A histidine projecting from an alanine-rich stretch of helix marks the site on this target, an AlpA family phage regulatory protein from an unclassified Hyphomicrobium. The binder is a nanobody, numbered sequentially along its chain. All structures and outcomes here are computed, and none has been confirmed by experiment.

Target sequence: MLDTGGQNDCRAQTIPSGLLSGRAVSRRIVFSLPHITRLEQAGAFPRRRILGPARIAWSADEITAWMQSKLNARGACPFYGPTPLLGTQDRFLSKRDVSRLVVYSGRHIDTLERSGRFPRRIAIGAHRRVYLAREIAHWIATRPTALPGDTA

Starting nanobody: QVQLQESGGGLVQAGGSLRLSCAASGNISSDAEIGWYRQAPGKEREFVAGIIDGSNTNYADSVKGRFTISRDNAKNTVYLQMNSLKPEDTAVYYCAVLEFDGDGGPRIKFYWGQGTQVTVSS

Co-folded model of the target and the binder:
């Protein structure tokens, strides 16, 4: 069997390993591509790499480091302890995403957060606040369980 | 489908050590966090430690410096080395796998072990 598709090394020339497309970056940090472009122009975001005509990407490690810097600036989260070390699989969630995952209104989330019983939001822009997906998952994992009719 | 089996719990005097094991069957994504949670009677379950990709570790503040999480990929087993144990570490310890869905809308999946008791006497 001669796998001429085994020359898949040619495909590695589109987005090399360790790089993220603009769509992937946008999904991880919950910003639109136009907003990312404005941050880049302002010197407030990792610069894109030009891989060829119409081919741009970002370093996954640089995006993770940018996310880490925003998380570090938030400070310690009492619910979770010291600031976690992020990996390339970590992502941010919007308040809308969190509301859907935890089945709480945005106002209820605000109340929980002020009480110190919920992961604190992370400032990633002047008016942009997000949550770390892993922290939200840990909060969900630690909720009490009960049977119907219990007063848990 | 992932199945988890904890072992290594028991009774120990304060200042002592225990090593918990979590043997996993089935395929676990490299993106998944494998971790330990604990629940003492009358208290909420709390996060203790987690490991992603064999090297990215996180610890609750209450155990940092005393507990160490590690993974043996050959045995598909995650360990929690617990040193300098205190009576307040007494709890049922649960192993869990936490998987994120990074595409589409957000989804979070959990797989839980049955728990192992750790009792630290003064």
């Amino acid at each position: 069997m001669l796998d001429t598709g085994g020359q898949n090394d040619c495909r590695a020339q589109t987005i090399p390993s360790g790089l993220l497309s603009g769509r992937a970056v946008s999904r991880r940090i919950v910003f639109s591509l136009p907003h990312i472009t404005r941050l880049e122009q302002a010197g407030a975001f990792p610069r894109r790499r030009i891989l060829g005509p119409a081919r741009i990407a970002w370093s996954a490690d640089e995006i993770t480091a940018w996310m880490q810097s925003k998380l570090n600036a938030r400070g310690a989260c009492p619910f979770y302890g010291p600031t976690p070390l992020l990996g390339t699989q970590d992502r941010f969630l919007s308040k809308r995403d969190v509301s859907r995952l935890v089945v709480y209104s945005g106002r209820h989330i605000d109340t929980l957060e002020r009480s110190g019983r919920f992961p604190r939001r992370i400032a990633i822009g002047a008016h942009r606040r997000v949550y770390l997906a892993r922290e939200i998952a840990h909060w969900i994992a630690t909720r009490p369980t009960a049977l119907p009719g219990d007063t848990a | 489908q992932v199945q988890l089996q904890e072992s290594g719990g028991g009774l120990v005097q304060a200042g002592g050590s225990l090593r918990l094991s979590c043997a996993a069957s089935g395929n676990i994504s490299s993106d998944a966090e494998i971790g330990w949670y604990r629940q003492a009677p009358g208290k909420e379950r709390e996060f203790v430690a987690g490991i992603i990709d064999g090297s990215n570790t996180n610890y609750a503040d209450s155990v940092k410096g005393r507990f160490t999480i590690s993974r043996d990929n050959a045995k598909n087993t995650v360990y929690l080395q617990m040193n300098s144990l205190k009576p307040e570490d007494t709890a049922v310890y649960y192993c869990a796998v936490l998987e994120f869905d990074g595409d589409g809308g957000p989804r979070i999946k959990f797989y839980w072990g049955q728990g192992t008791q750790v009792t630290v006497s003064s």

At the outset, that histidine, target H138, hydrogen-bonds to binder E33 and lies against binder F47, while CDR3 covers target L101, A133, A137 and I140. Each design mutates the parent, meaning the best nanobody so far.

Problem: What does L98K do in CDR3?

Solution: It is predicted to be deleterious. Leucine rests on target A137, and lysine keeps that contact and reaches H138, while binder P106 loses target L93. A charge may be costly beside this small nonpolar residue. L98 stays.

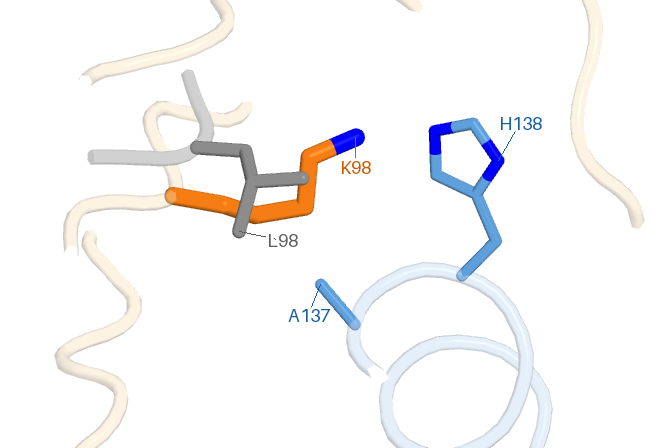
L98K beside target A137 and H138, with the old side chain gray, the new one orange and target residues blue. Only one of the repeated predictions is pictured each time, with dashes for its possible hydrogen bonds; only those that persist from model to model count as bonds in the text.

Problem: How does G102Y, also in CDR3, fare?

Solution: This is a predicted gain and becomes the parent. Glycine only grazes target R27, whereas tyrosine lies against target R91. The ring probably supplies a broad surface for the long arginine side chain.

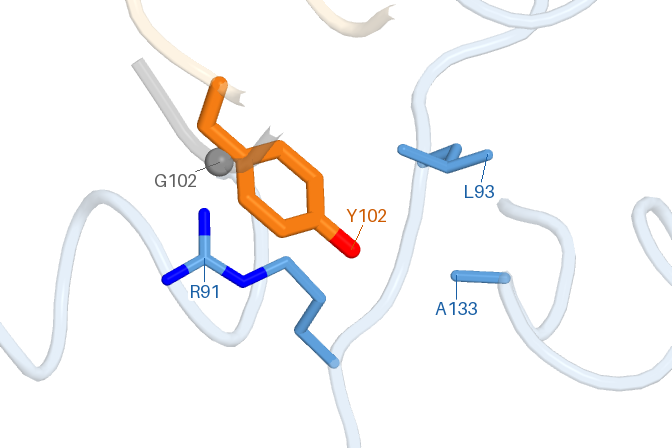
G102Y near target R91, L93 and A133, with the old binder laid onto the new pose.

Problem: What follows from pairing Y102V with F110L in CDR3?

Solution: The pair is computed to be unfavorable and is dropped. Valine only brushes target R91, and leucine keeps target A141 but loses I140. Binder N56 also loses its hydrogen bond to target R134. Both smaller side chains seem to cover less surface, though their effects cannot be separated.

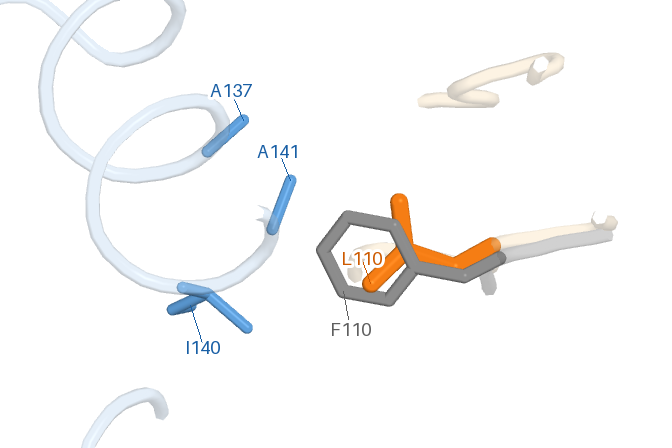
F110L with target A137, I140 and A141.

Problem: What happens with D31N in CDR1, I52L and S55G in CDR2, and P106T in CDR3?

Solution: Together they are expected to enhance affinity, and all four enter the parent. N31 settles against target Q89, which aspartate hardly reached. L52 keeps target R134 but leaves Q89, T106 keeps target L93 and L101 but leaves D97, and position 55 has no lasting contact either way. Binder N56 gains target L85, while hydrogen bonds from binder D53 to target Q89 and binder N56 to target R134 disappear. No single mutation can be credited.

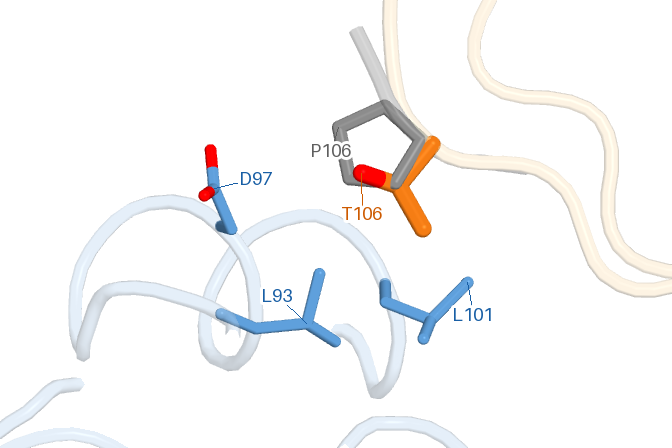
P106T with target L93, D97 and L101.

Problem: What is the effect of S30A in CDR1?

Solution: It is predicted to be neutral, so the parent stands. Serine and alanine both skim target Q89, suggesting that the hydroxyl contributes little. Elsewhere, binder F110 gains target A137 and binder E33 loses its packing against target H138.

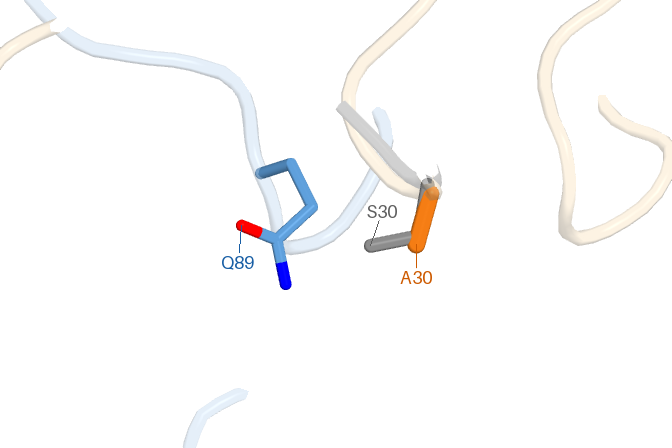
S30A beside target Q89.

Problem: How does CDR3 respond to I108W?

Solution: The result is a predicted loss, and I108 stays. Isoleucine sits against target L101 and A137, and tryptophan adds I136 and I140. Despite the wider contact, the bulky ring may shift the loop, since binder R107 now approaches the like-charged target R100.

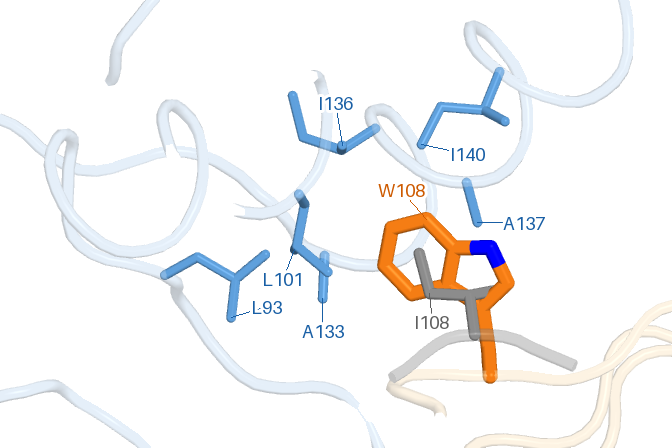
I108W among target L101, I136, A137 and I140.

Problem: What comes of N58V in CDR2 with I108Y in CDR3?

Solution: The design is computed to be strongly unfavorable and is discarded. It yields no reliable binding arrangement, so its contacts are unknown. In the parent, N58 touches target P84 and hydrogen-bonds to the L85 backbone, a bond valine's side chain cannot make. Tyrosine might also crowd target L101 and A137.

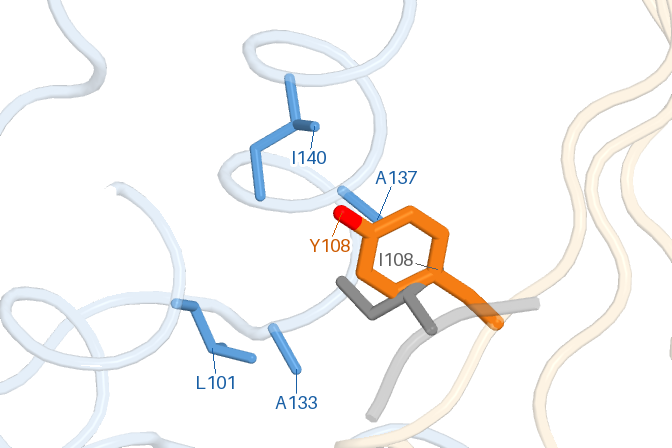
I108Y with target L101, A133, A137 and I140.

Problem: And I108V alone?

Solution: Predicted affinity is essentially unchanged, and the parent is kept. Valine holds target L101 but gives up A137, which binder F110 picks up. This position appears to tolerate a smaller aliphatic residue more readily than a large aromatic one.

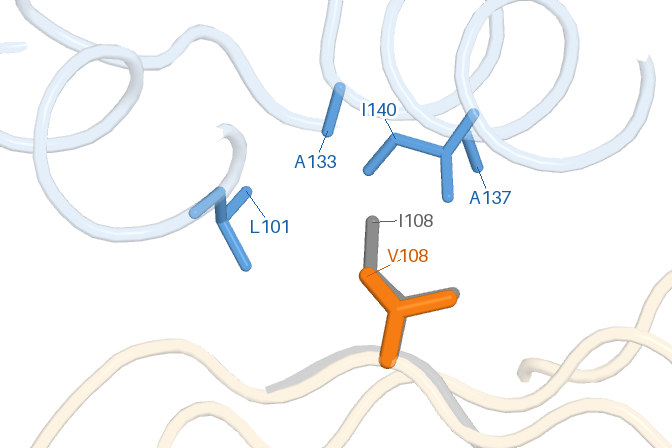
I108V with target L101, A133, A137 and I140.

Problem: What does E33D do in CDR1?

Solution: It brings a large predicted loss, so E33 remains. In the parent, glutamate lies against target R134 and H138, forming a salt bridge with the first and a hydrogen bond with the second. Aspartate keeps both bonds but loses the H138 packing. Binder Y37 gains a hydrogen bond to target H138, and binder N56 loses one to the target L86 backbone. A shorter reach may strain the arrangement, but the contacts do not explain so large an effect.

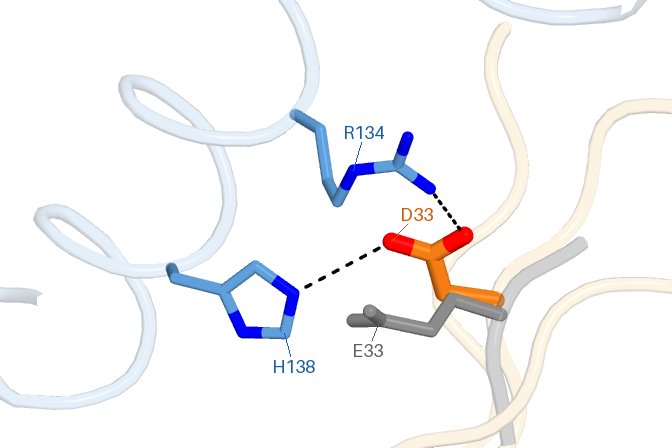
E33D with target R134 and H138.

Problem: How does N58Y fare in CDR2?

Solution: It is expected to reduce affinity sharply and is not kept. Tyrosine abandons target P84 and the L85 backbone to lie against R134 and hydrogen-bond to H138. Binder E33 meanwhile loses its packing and salt bridge with target R134. The ring seems both to release the target loop and to intrude on the glutamate's partners.

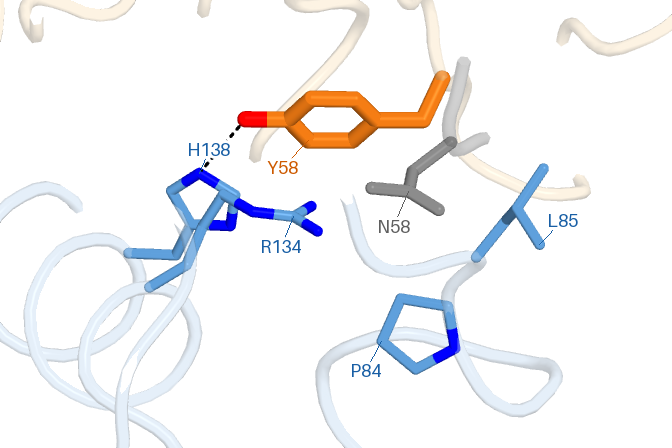
N58Y with target P84, L85, R134 and H138.

Problem: What about N31D in CDR1 with L98G, T106E and I108E in CDR3?

Solution: This set is predicted to be highly deleterious, and the parent stands. The nanobody cannot be placed with confidence. Plausibly, the glutamates bring charge onto target L93 and L101, near acidic D97, while glycine removes the cover on A137. Reverting position 31 may also loosen the contact with target Q89.

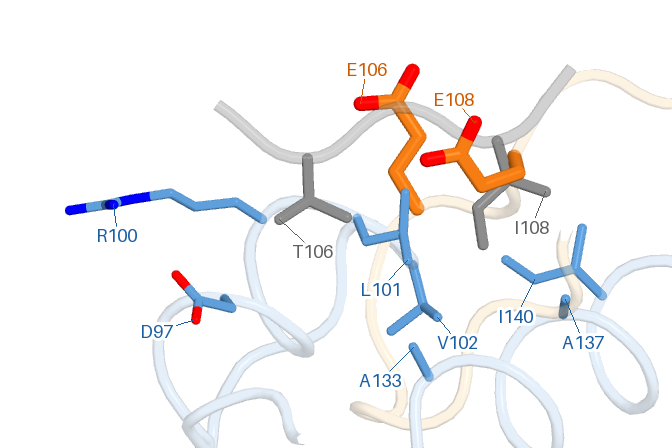
T106E and I108E laid onto the parent's pose, near target D97, R100, L101 and A137.

Problem: What does S30L change in CDR1?

Solution: Its computed effect is neutral, and serine stays. Like alanine, leucine only grazes target Q89, with the same small shifts at binder E33 and F110. Position 30 appears too peripheral for these substitutions to matter.

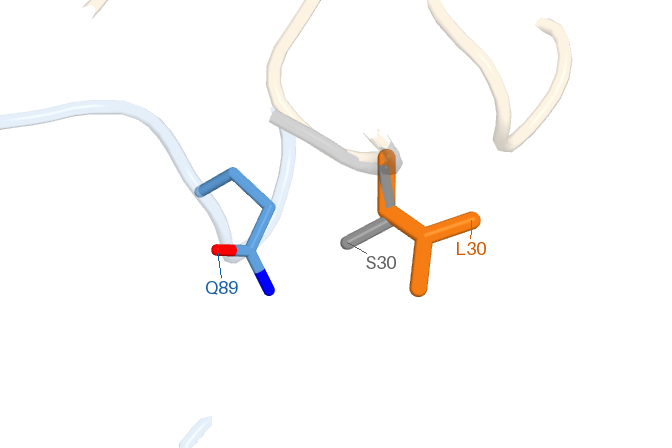
S30L beside target Q89.

Problem: How do T106I and F110L behave together in CDR3?

Solution: There is neither a predicted gain nor a loss, so neither is adopted. Isoleucine keeps target L93 and L101 and adds D97, while leucine again loses target I140. The effects may cancel, or both may be small, which would point to Y102V as the larger cost in the earlier pair.

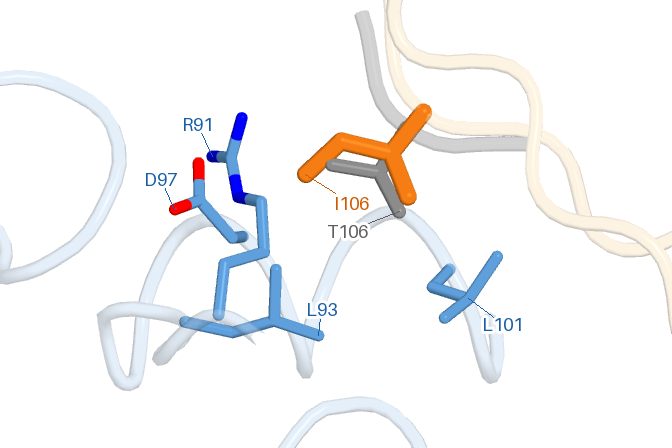
T106I with target R91, L93, D97 and L101.

Problem: What results from N31Y and E33G in CDR1 with F100L and T106S in CDR3?

Solution: A large predicted loss rules the design out. G33 makes none of glutamate's contacts with target R134 and H138, and L100 keeps target A133 but loses R134 and A137. Y31 scarcely reaches target Q89, and S106 lets go of target L93 and L101. New contacts elsewhere, including a backbone hydrogen bond from binder D101 to target R91, apparently cannot compensate.

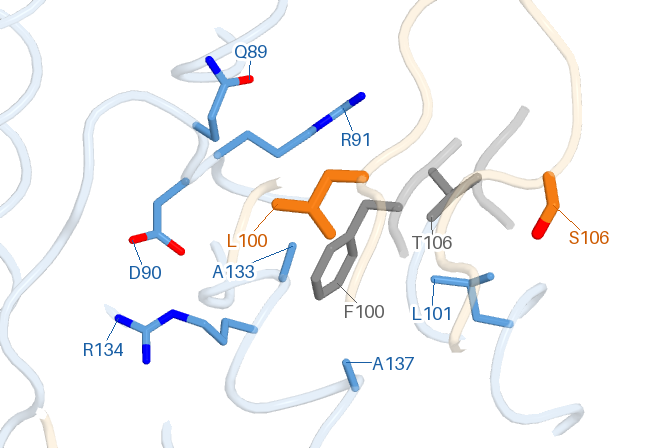
F100L and T106S with target L101, A133, R134 and A137.

Problem: What do Y59V in CDR2 and F100Y in CDR3 do?

Solution: They are computed to be unfavorable and are left behind. Position 59 stays on the fringe of target Y80 and P82. Y100 gains a hydrogen bond to the target R134 backbone but loses A137. A hydroxyl may suit this snug helix surface poorly, although Y59V could also contribute.

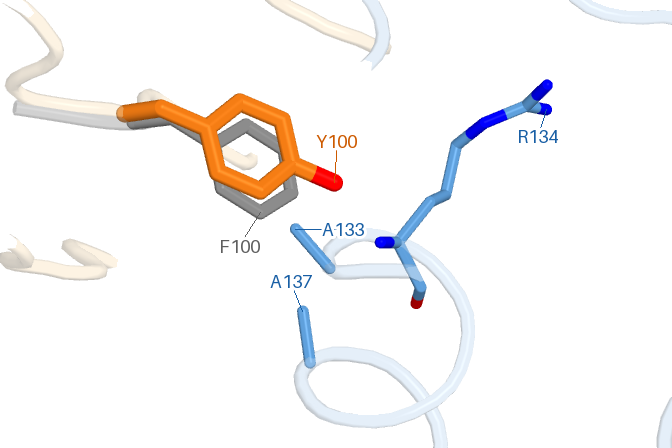
F100Y with target A133, R134 and A137.

Problem: How does E33K in CDR1 fare alongside F100L, I108Y and F110M in CDR3?

Solution: The combination is expected to reduce affinity greatly and is dropped. No dependable complex emerges. Lysine would face the positive target R134 where glutamate formed a salt bridge, and the other mutations reshape the nonpolar face of CDR3, so several causes are possible.

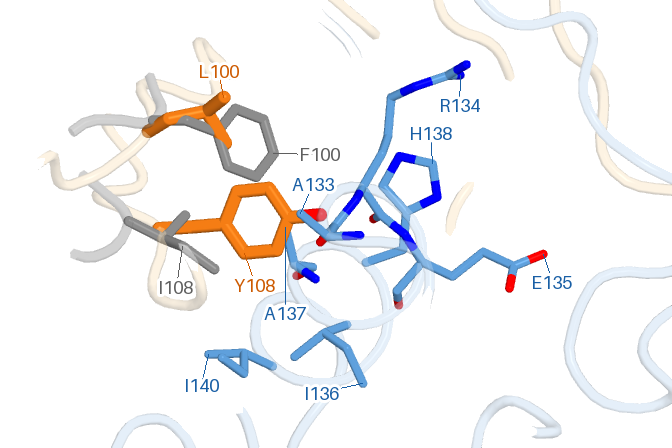
I108Y and F100L laid onto the parent's pose, near target A133, R134, A137 and I140.

Problem: What about E33M in CDR1 with L98I, F100L and F110W in CDR3?

Solution: These are predicted to be strongly deleterious, leaving the parent in place. The binding geometry is again too uncertain to read. Methionine cannot form the salt bridge to target R134, and the other replacements, though hydrophobic, may fit the target helix less closely.

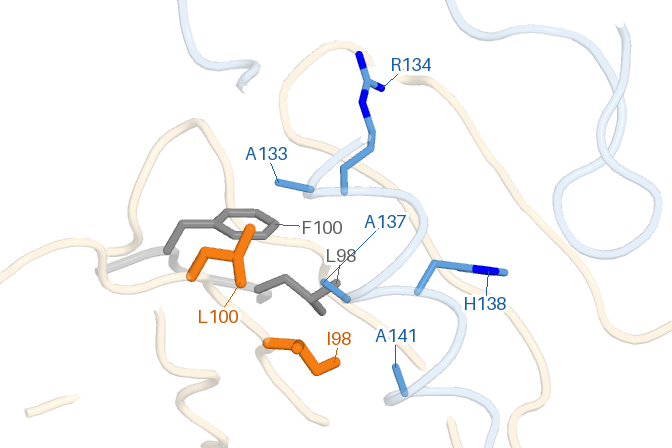
F100L and L98I with target A133, R134, A137, H138 and A141.

Problem: What happens with G54E and N56V in CDR2?

Solution: The pair is predicted to be beneficial, and both are carried forward. Where glycine had no stable contact, E54 lies against target G87 and hydrogen-bonds to the backbone and side chain of T88. V56 keeps target L85 but gives up the bond to the L86 backbone, and binder N58 gains packing against target L85. A firmer hold on this loop is a likely reason, though neither mutation is tested alone.

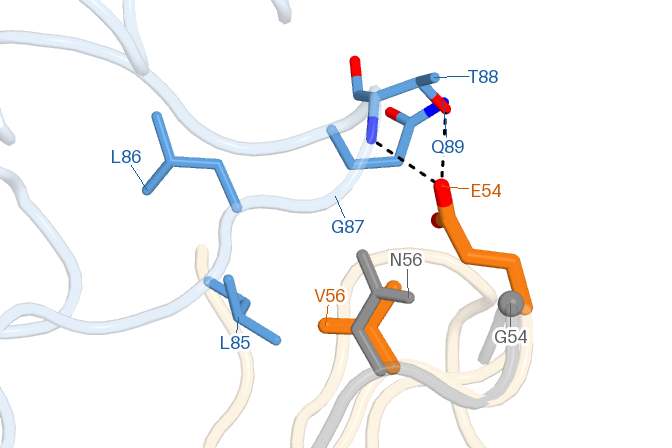
N56V and G54E with target L85, L86, G87, T88 and Q89.

The best design overall combines D31N, I52L, G54E, S55G, N56V, G102Y and P106T. It shows a large predicted gain over the start, with a confidently modelled interface.

Final nanobody: QVQLQESGGGLVQAGGSLRLSCAASGNISSNAEIGWYRQAPGKEREFVAGILDEGVTNYADSVKGRFTISRDNAKNTVYLQMNSLKPEDTAVYYCAVLEFDYDGGTRIKFYWGQGTQVTVSS

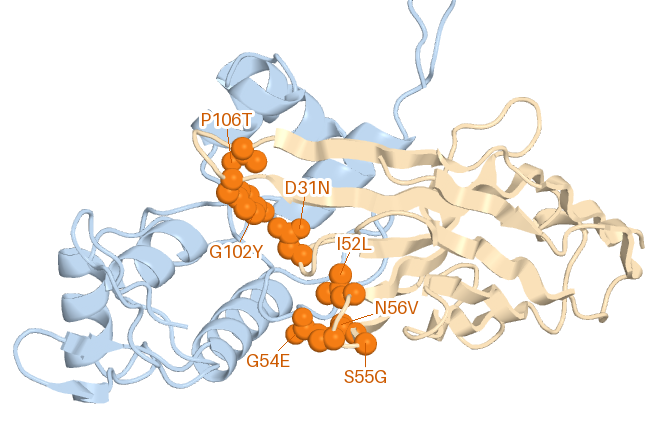
The final complex, with the target pale blue, the binder pale orange and side chains that differ from the start as orange spheres.

The predictions favor a binder that pairs a polar anchor with closely fitted nonpolar cover. Glutamate at binder position 33 engages target R134 and H138, and even aspartate substitutes poorly. Binder L98, F100, I108 and F110 cover the helix around target A137, supported by framework Y37, F47 and W112. Position 108 suits isoleucine or valine, T106 rests on target L93 and L101, and tyrosine at 102 adds contact with target R91.

Along the target loop from P84 to T88, the predictions favor asparagine at binder position 58 for its backbone hydrogen bond, together with the E54 and V56 pair. Position 30 tolerates alanine or leucine without benefit. The changes to avoid are shortening E33 and placing a large aromatic at 58 or 108. Removing the acid at 33 and putting charge into the nonpolar face of CDR3 also look unfavorable, although that evidence comes mostly from combined mutations.